Substitutions in a minibinder against a Macrococcus DUF1722 protein

The target is a DUF1722 domain-containing protein from Macrococcus.

Target sequence: MDNSKEQKKAVEKRWREEKYKVMYYSQQHYNSIRQLMKNQLADIDRLNREIAEAYSIEPTHGSMVNTFQHIWGYFKKKATEEEKKHILNLIDALPSSNDALITELSQLAIQYEIQYLKDSSLLKAPLH

Starting binder sequence: MLREIKRRIVEKGQREYGVSPETGATVLRMLNNDADPGEVFQYLLKNTSENAASEVADAVAFYV

The two are predicted to dock like this:
């Protein structure tokens, strides 16, 4: 078995799990890591360093809005009109609505059985 | 316009993320039959790769 093929699989899985949290903190890091993935990144230590660097950045209002709008896209065909109106109102109320959005989108991901979102570190983070 | 967006998403998956022509045709049929991005993700995870699944599904979620 080619060891670099196994490392590439691990890198891709790790990126999939972390990409929305990276986007939340830093659009710039999100974009640059996507470019590394297109170039077949197979170095898990490199990926983990880029992710850690992203998490040290202060999120902006724009990065928060962009992230939650992308996550919301997974529910557009499933959600009720009331759920849609409520989530969109919470997005409009960012940053104060941040904790509510994480909680409610995590609950919707469980309710609608969207495993990709249930595996996302942003939505799995401890909530207060 | 929406059918063109779906076709472009699948073509990009084929061009950039290793989606085979057969897998791409299936994803396009799924999208034209109103599959949601979570369903697209699971199909591509099984039939292509983690990166193809997340990139294509994210594009579907955001643009479709």
């Amino acid at each position: 078995m080619d060891n670099s093929k196994e490392q590439k699989k691990a890198v891709e899985k790790r990126w999939r799990e972390e990409k929305y949290k990276v986007m939340y903190y830093s659009q710039q890091h999100y974009n640059s890591i996507r470019q590394l993935m297109k170039n077949q990144l197979a170095d898990i230590d490199r990926l983990n360093r880029e992710i850690a660097e992203a998490y040290s950045i202060e999120p902006t209002h724009g990065s928060m809005v962009n992230t939650f709008q992308h996550i919301w896209g997974y529910f557009k065909k499933k959600a009720t009109e009331e759920e849609k109106k409520h989530i969109l109102n919470l997005i409009d109320a960012l940053p104060s609505s941040n904790d509510a959005l994480i909680t409610e989108l995590s609950q919707l991901a469980i309710q609608y059985e969207i495993q990709y979102l249930k595996d996302s570190s942003l939505l799995k983070a401890p909530l207060h | 316009m929406l059918r063109e967006i779906k076709r472009r998403i699948v073509e990009k998956g084929q061009r950039e993320y290793g989606v085979s022509p057969e897998t791409g045709a299936t994803v396009l049929r799924m999208l034209n039959n109103d599959a949601d991005p979570g369903e697209v993700f699971q199909y591509l995870l099984k039939n292509t790769s983690e990166n193809a699944a997340s990139e294509v599904a994210d594009a579907v979620a955001f643009y479709v």

All structures and outcomes here are computed predictions, with no laboratory measurement behind them.

What happens when the binder's first helix takes p.Glu16Gln and p.Tyr17Glu, given that Glu16 forms a salt bridge with target Lys38 and Tyr17 rests against the same lysine? The pair is predicted to boost binding, and this variant becomes the current lead. Both new residues only graze Lys38, while binder Ala57 gains a backbone hydrogen bond to target Tyr74. The contacts at the substituted positions do not explain the gain.

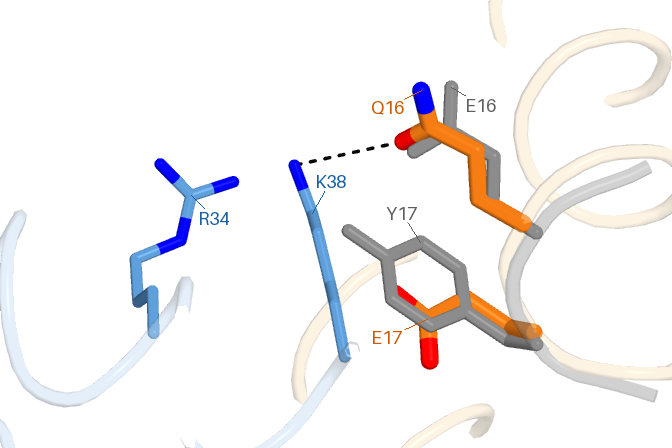
Substitutions p.Glu16Gln and p.Tyr17Glu, with old side chains in gray, new ones in orange, and target Arg34 and Lys38 in blue. Each close-up shows one of several predicted models, with close polar atoms joined by dashes; the description keeps to bonds found in a majority of the models.

Binder Asp36, in a loop, touches target Lys77 and pairs with Lys78, while binder Pro37, in helix 3, lies against target Tyr74. What do p.Asp36Lys and p.Pro37His do? They are expected to reduce affinity sharply. No reliable binding arrangement emerges. A lysine facing two lysines may be repelled, and histidine may fit poorly in proline's place, but this round cannot separate the two.

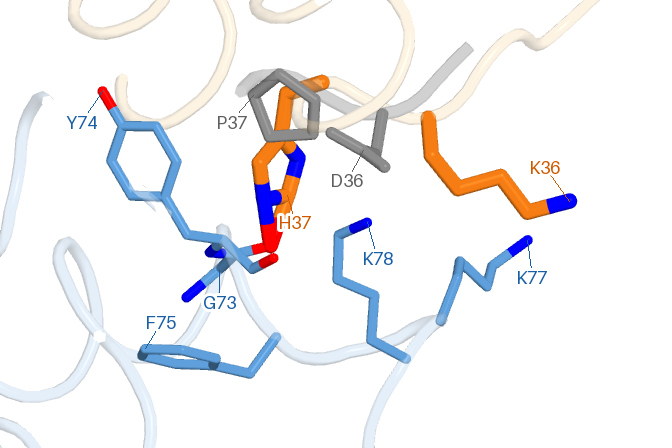
Substitutions p.Asp36Lys and p.Pro37His near target Tyr74, Lys77 and Lys78.

How do p.Phe41His and p.Ala57Ile fare? In helix 3, Phe41 contacts target Arg16 and Tyr116; in helix 4, Ala57 touches target Tyr74 and makes a backbone hydrogen bond to it. The variant is a far poorer predicted binder. His41 keeps Tyr116 but loses Arg16, and Ile57 meets Tyr74 without the hydrogen bond. Binder Pro37 also loses Tyr74. Possibly the smaller, polar ring covers too little surface while the branched isoleucine holds the helix away.

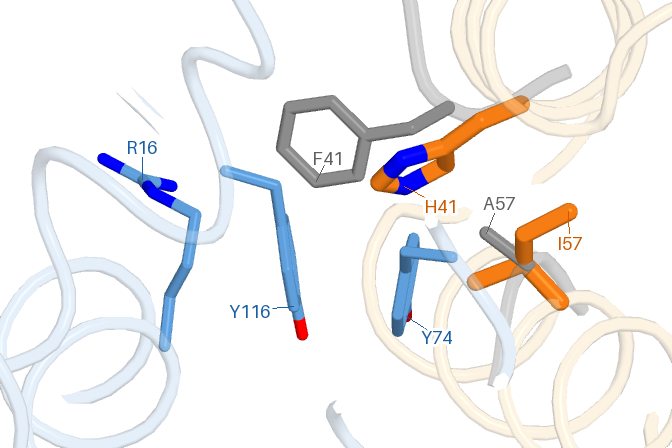
Substitutions p.Phe41His and p.Ala57Ile with target Arg16, Tyr74 and Tyr116.

What about p.Ala57Trp with p.Asp58Ile? Ala57 sits on target Tyr74, and Asp58 forms a salt bridge with target Lys19 and hydrogen bonds with Tyr20, Tyr74 and Tyr116. This round is computed to be strongly unfavorable. The binder cannot be placed with confidence. Isoleucine's side chain can make none of those polar bonds, and tryptophan may crowd Tyr74, so either could be responsible.

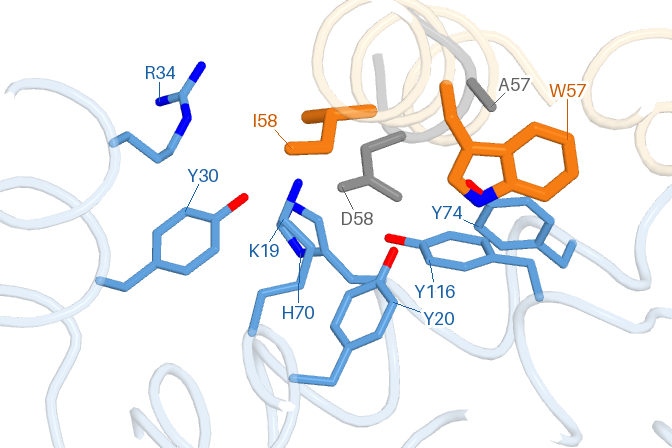
Substitutions p.Ala57Trp and p.Asp58Ile, drawn in the current lead's pose, with target Lys19, Tyr20, Tyr74 and Tyr116.

What comes of combining p.Pro37Ala, p.Phe41Trp, p.Glu50Asp and p.Asn51Leu? Pro37 touches target Tyr74, and Phe41 target Arg16 and Tyr116. In helix 4, Glu50 pairs with target Arg16 and lies along Glu12 and Lys13, while Asn51 meets target Met37. Together the substitutions are expected to hurt badly. There is no dependable complex to inspect. The shorter aspartate might fail to reach Arg16, but this round alone singles out no cause.

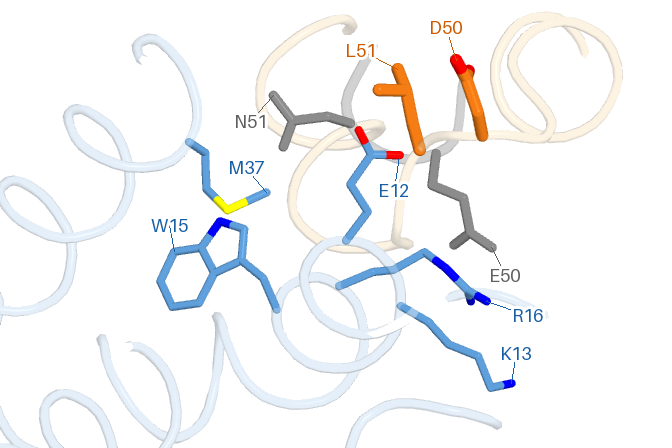
Substitutions p.Glu50Asp and p.Asn51Leu, drawn in the current lead's pose, with target Glu12, Lys13, Arg16 and Met37.

Binder Gln16 and Ala35 only brush target Lys38 and Lys77, respectively, whereas binder Pro37 and Ala57 both contact target Tyr74. What is the effect of p.Gln16Met, p.Ala35Gly, p.Pro37Ile and p.Ala57Ser? They are predicted to diminish binding greatly. The new contacts are too uncertain to read. Altering two neighbors of Tyr74 may spoil the fit there, and glycine may loosen the binder's loop.

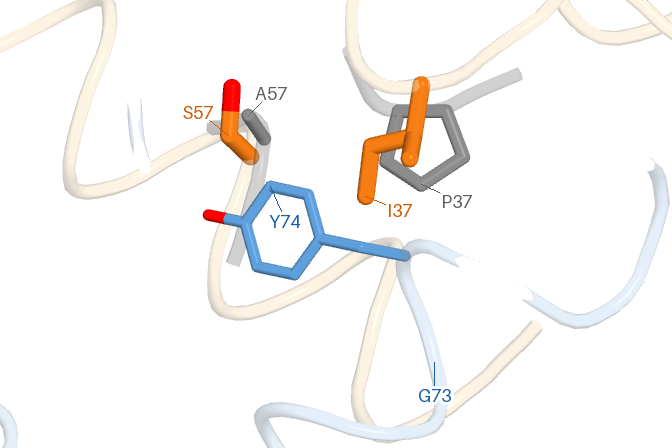
Substitutions p.Pro37Ile and p.Ala57Ser beside target Gly73 and Tyr74.

Where do p.Pro37Met, p.Glu50Ser, p.Ala61Tyr and p.Phe62Ser take the design? Pro37 rests on target Tyr74, and Glu50 pairs with target Arg16. Late in helix 4, Ala61 lies against target Gly73 and Tyr74 with a backbone hydrogen bond to Lys76, and Phe62 contacts target His70. The result is a much poorer predicted binder. Its position on the target is unresolved. The serines plausibly give up a salt bridge and an aromatic contact, while tyrosine may be too large for alanine's space.

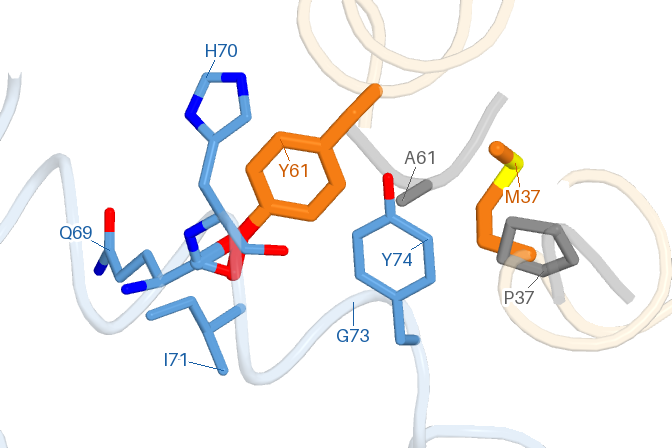
Substitutions p.Ala61Tyr and p.Pro37Met with target His70, Gly73 and Tyr74.

What follows from p.Asp34Gly and p.Pro37Ser, which replace a loop aspartate paired with target Lys77 and the proline on target Tyr74? The two are expected to reduce affinity by a wide margin. No trustworthy pose is found. Besides removing a charge, they give the backbone more freedom, which could unsettle the entry into helix 3.

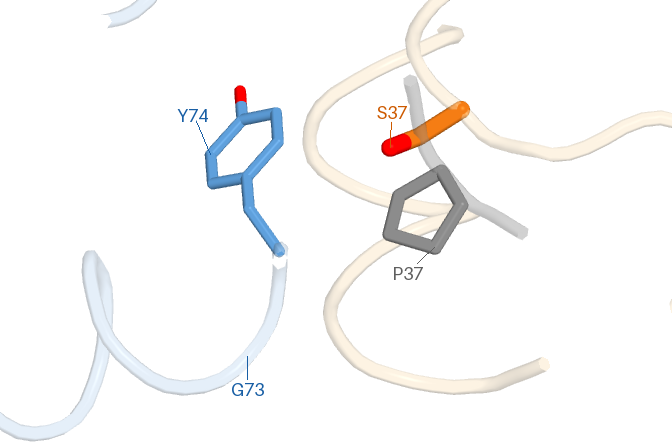
Substitution p.Pro37Ser next to target Gly73 and Tyr74.

Binder Asn51 touches target Met37, and binder Asp58 bonds to target Lys19 and the surrounding tyrosines. How does the design respond to p.Asn51Asp and p.Asp58Ser? The combination is computed to be highly unfavorable. Without a credible complex, the reason is an inference: serine is probably too short, and lacks the charge, to stand in for Asp58, while Asp51 would bring a negative charge near target Glu12.

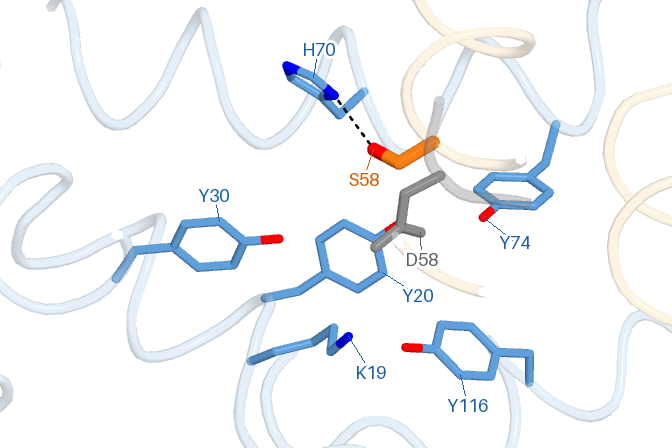
Substitution p.Asp58Ser among target Lys19, Tyr20, Tyr74 and Tyr116.

And p.Glu17Phe with p.Asp58Asn? Glu17 hardly reaches target Lys38, while Asp58 engages target Lys19, Tyr20, Tyr74 and Tyr116. This pair is predicted to diminish binding severely. The binder's placement is again uncertain. Asparagine is about the size of aspartate but neutral, which suggests that the charge matters, although Phe17 may share the blame.

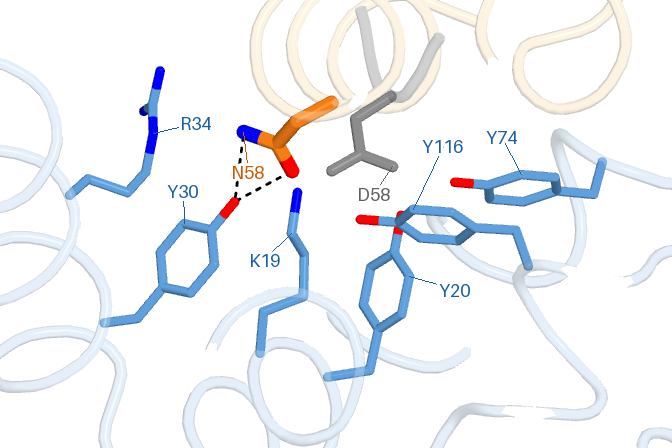
Substitution p.Asp58Asn with target Lys19, Tyr20, Tyr74 and Tyr116.

What do p.Glu17Trp and p.Asp36Gln bring, where Glu17 skims target Lys38 and Asp36 touches target Lys77 and pairs with Lys78? Predicted binding is about unchanged, and the current lead stays. Trp17 now leans on Lys38, and Gln36 contacts Lys77 and Lys78 without a salt bridge. Binder Asp34 also loses its bridge to Lys77. Added packing may offset the lost charge pairs, or those pairs may contribute little.

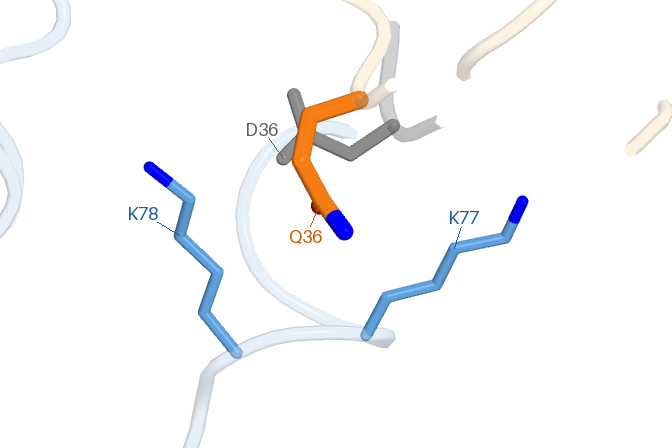
Substitution p.Asp36Gln beside target Lys77 and Lys78.

How do p.Phe41Trp and p.Asn51Leu behave as a pair, replacing the phenylalanine on target Arg16 and Tyr116 and the asparagine on target Met37? They are expected to enhance affinity, and both join the current lead. Trp41 keeps the old contacts and extends to target Gln115. Leu51 contacts target Glu12 as well as Met37 and gains a backbone hydrogen bond to Glu12. Elsewhere, binder Glu17 gains a salt bridge to target Lys38, and binder Glu55 loses one to target Lys19.

The larger ring and the nonpolar leucine probably bury more surface, though neither is tested alone. Both also appear earlier alongside p.Pro37Ala and p.Glu50Asp, so that round's loss points to one or both of those companions.

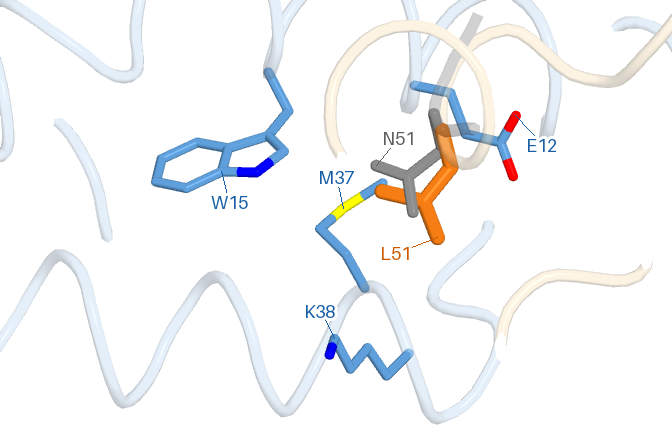
Substitution p.Asn51Leu with target Glu12, Trp15, Met37 and Lys38.

With binder Trp41 spanning target Arg16, Gln115 and Tyr116, and the binder's terminal Val64 just brushing target Lys76, what do p.Trp41Val and p.Val64Met do? They are expected to hurt considerably. Val41 retains only Tyr116, Met64 remains at the fringe, and binder Leu51 loses its hydrogen bond to target Glu12. Removing the broad ring is the likelier cause, consistent with histidine also losing Arg16 at this position.

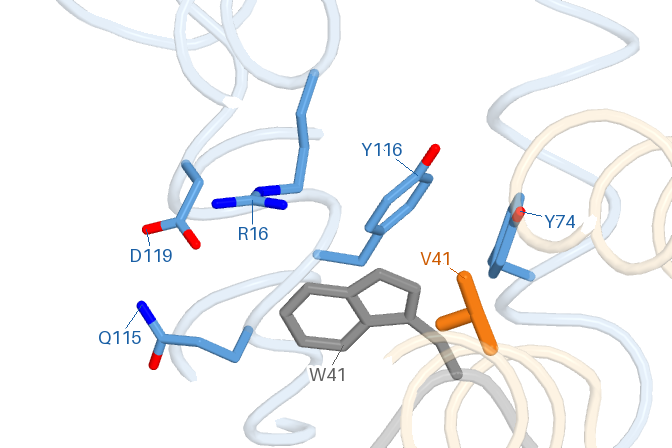
Substitution p.Trp41Val with target Arg16, Gln115 and Tyr116.

What results from p.Gln16Glu, p.Glu17Tyr, p.Pro37Ala and p.Gly38Glu? Gln16 grazes target Lys38 and Glu17 pairs with it; Pro37 rests on target Tyr74, which Gly38 scarcely reaches. The set is computed to be favorable, and all four pass into the current lead. Glu16 and Tyr17, the starting residues, recover their salt bridge and packing with Lys38, and Ala37 keeps Tyr74. From helix 3, Glu38 contacts target Ile114 and Gln115 and hydrogen bonds to the backbone of Gln115 and Tyr116. Binder Phe62 adds a backbone hydrogen bond to target Lys76.

Glu38 is a plausible source of the gain, since a carboxylate suits exposed backbone NH groups at the start of a helix, but no variant isolates it. The tolerance of Ala37 here casts suspicion on p.Glu50Asp in the earlier combination.

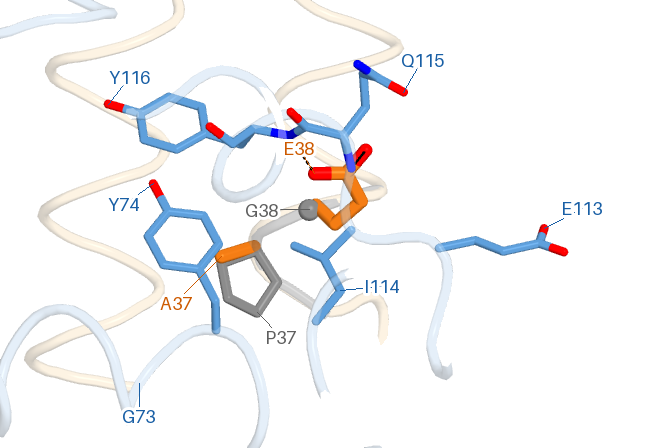
Substitutions p.Gly38Glu and p.Pro37Ala with target Tyr74, Ile114, Gln115 and Tyr116.

What is the effect of p.Glu38Leu, p.Ser49Asp, p.Ser54Gly and p.Glu55Gly? Glu38 bonds to the backbone of target Gln115 and Tyr116, and Ser49, in a loop, just reaches target Glu12. In helix 4, Ser54 touches target Arg16 and Tyr116 and hydrogen bonds to Lys19, while Glu55 pairs with target Arg34. The four are expected to reduce affinity greatly. Leu38 contacts only target Ile114, Asp49 sets a negative charge beside Glu12, and the glycines give up the bonds to Lys19 and Arg34. Lost polar bonds, repulsion and a more flexible helix may all contribute.

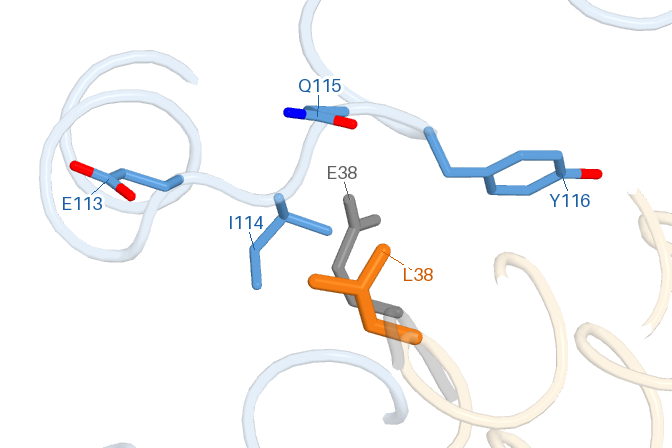
Substitution p.Glu38Leu near target Ile114, Gln115 and Tyr116.

How do p.Ala35Leu and p.Ala61Val compare with the alanines they replace? Ala35 lightly touches target Lys77, and Ala61 sits against target Gly73 and Tyr74 with a backbone hydrogen bond to Lys76. This variant is a poorer predicted binder and is not kept. Leu35 makes no lasting contact. Val61 keeps alanine's contacts and adds target His70, but binder Asp58 and Phe62 lose their backbone hydrogen bonds to target Tyr74 and Lys76, respectively. The branched valine may nudge helix 4 out of position.

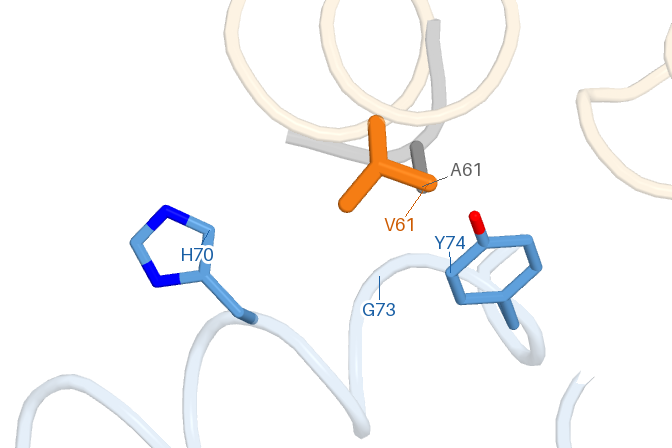
Substitution p.Ala61Val with target His70, Gly73 and Tyr74.

Which design ranks highest overall? It is the current lead, a far better predicted binder than the starting design, from which it differs by p.Pro37Ala, p.Gly38Glu, p.Phe41Trp and p.Asn51Leu.

Final binder sequence: MLREIKRRIVEKGQREYGVSPETGATVLRMLNNDADAEEVWQYLLKNTSELAASEVADAVAFYV

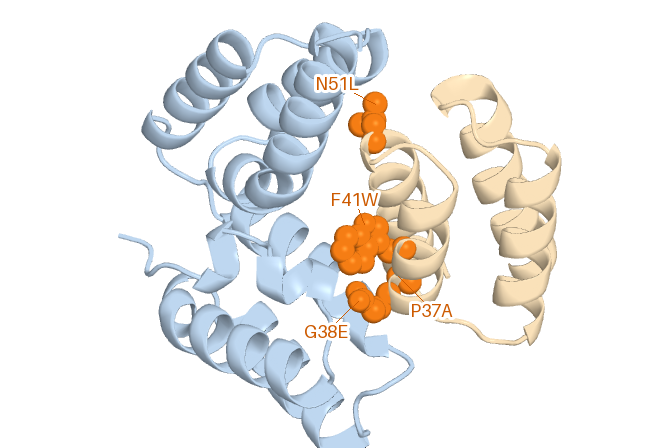
The whole final complex, with the target in pale blue, the binder in pale orange, and side chains that differ from the start as orange spheres.

What does this target want from a binder? Every round changes several residues, so preferences at single positions are inferences. The predictions favor an interface built on binder helix 4, with a charged Asp58 among target Lys19, Tyr20, Tyr74 and Tyr116, and small alanines at 57 and 61 beside Tyr74. Along that helix they favor a long acidic Glu50 reaching target Arg16, a nonpolar Leu51 on target Met37, and keeping binder Ser54, Glu55 and Phe62. In helix 3, they favor a compact alanine or proline at 37, glutamate at 38 for the backbone of target Gln115 and Tyr116, and a broad aromatic ring at 41. Binder positions 16 and 17 appear more forgiving.

The predictions disfavor variants that remove the charge at binder position 58, add bulk at 37, 57 or 61, shrink the side chain at 41 or 50, put glycines in helix 4, or set like charges against target Glu12, Lys77 or Lys78.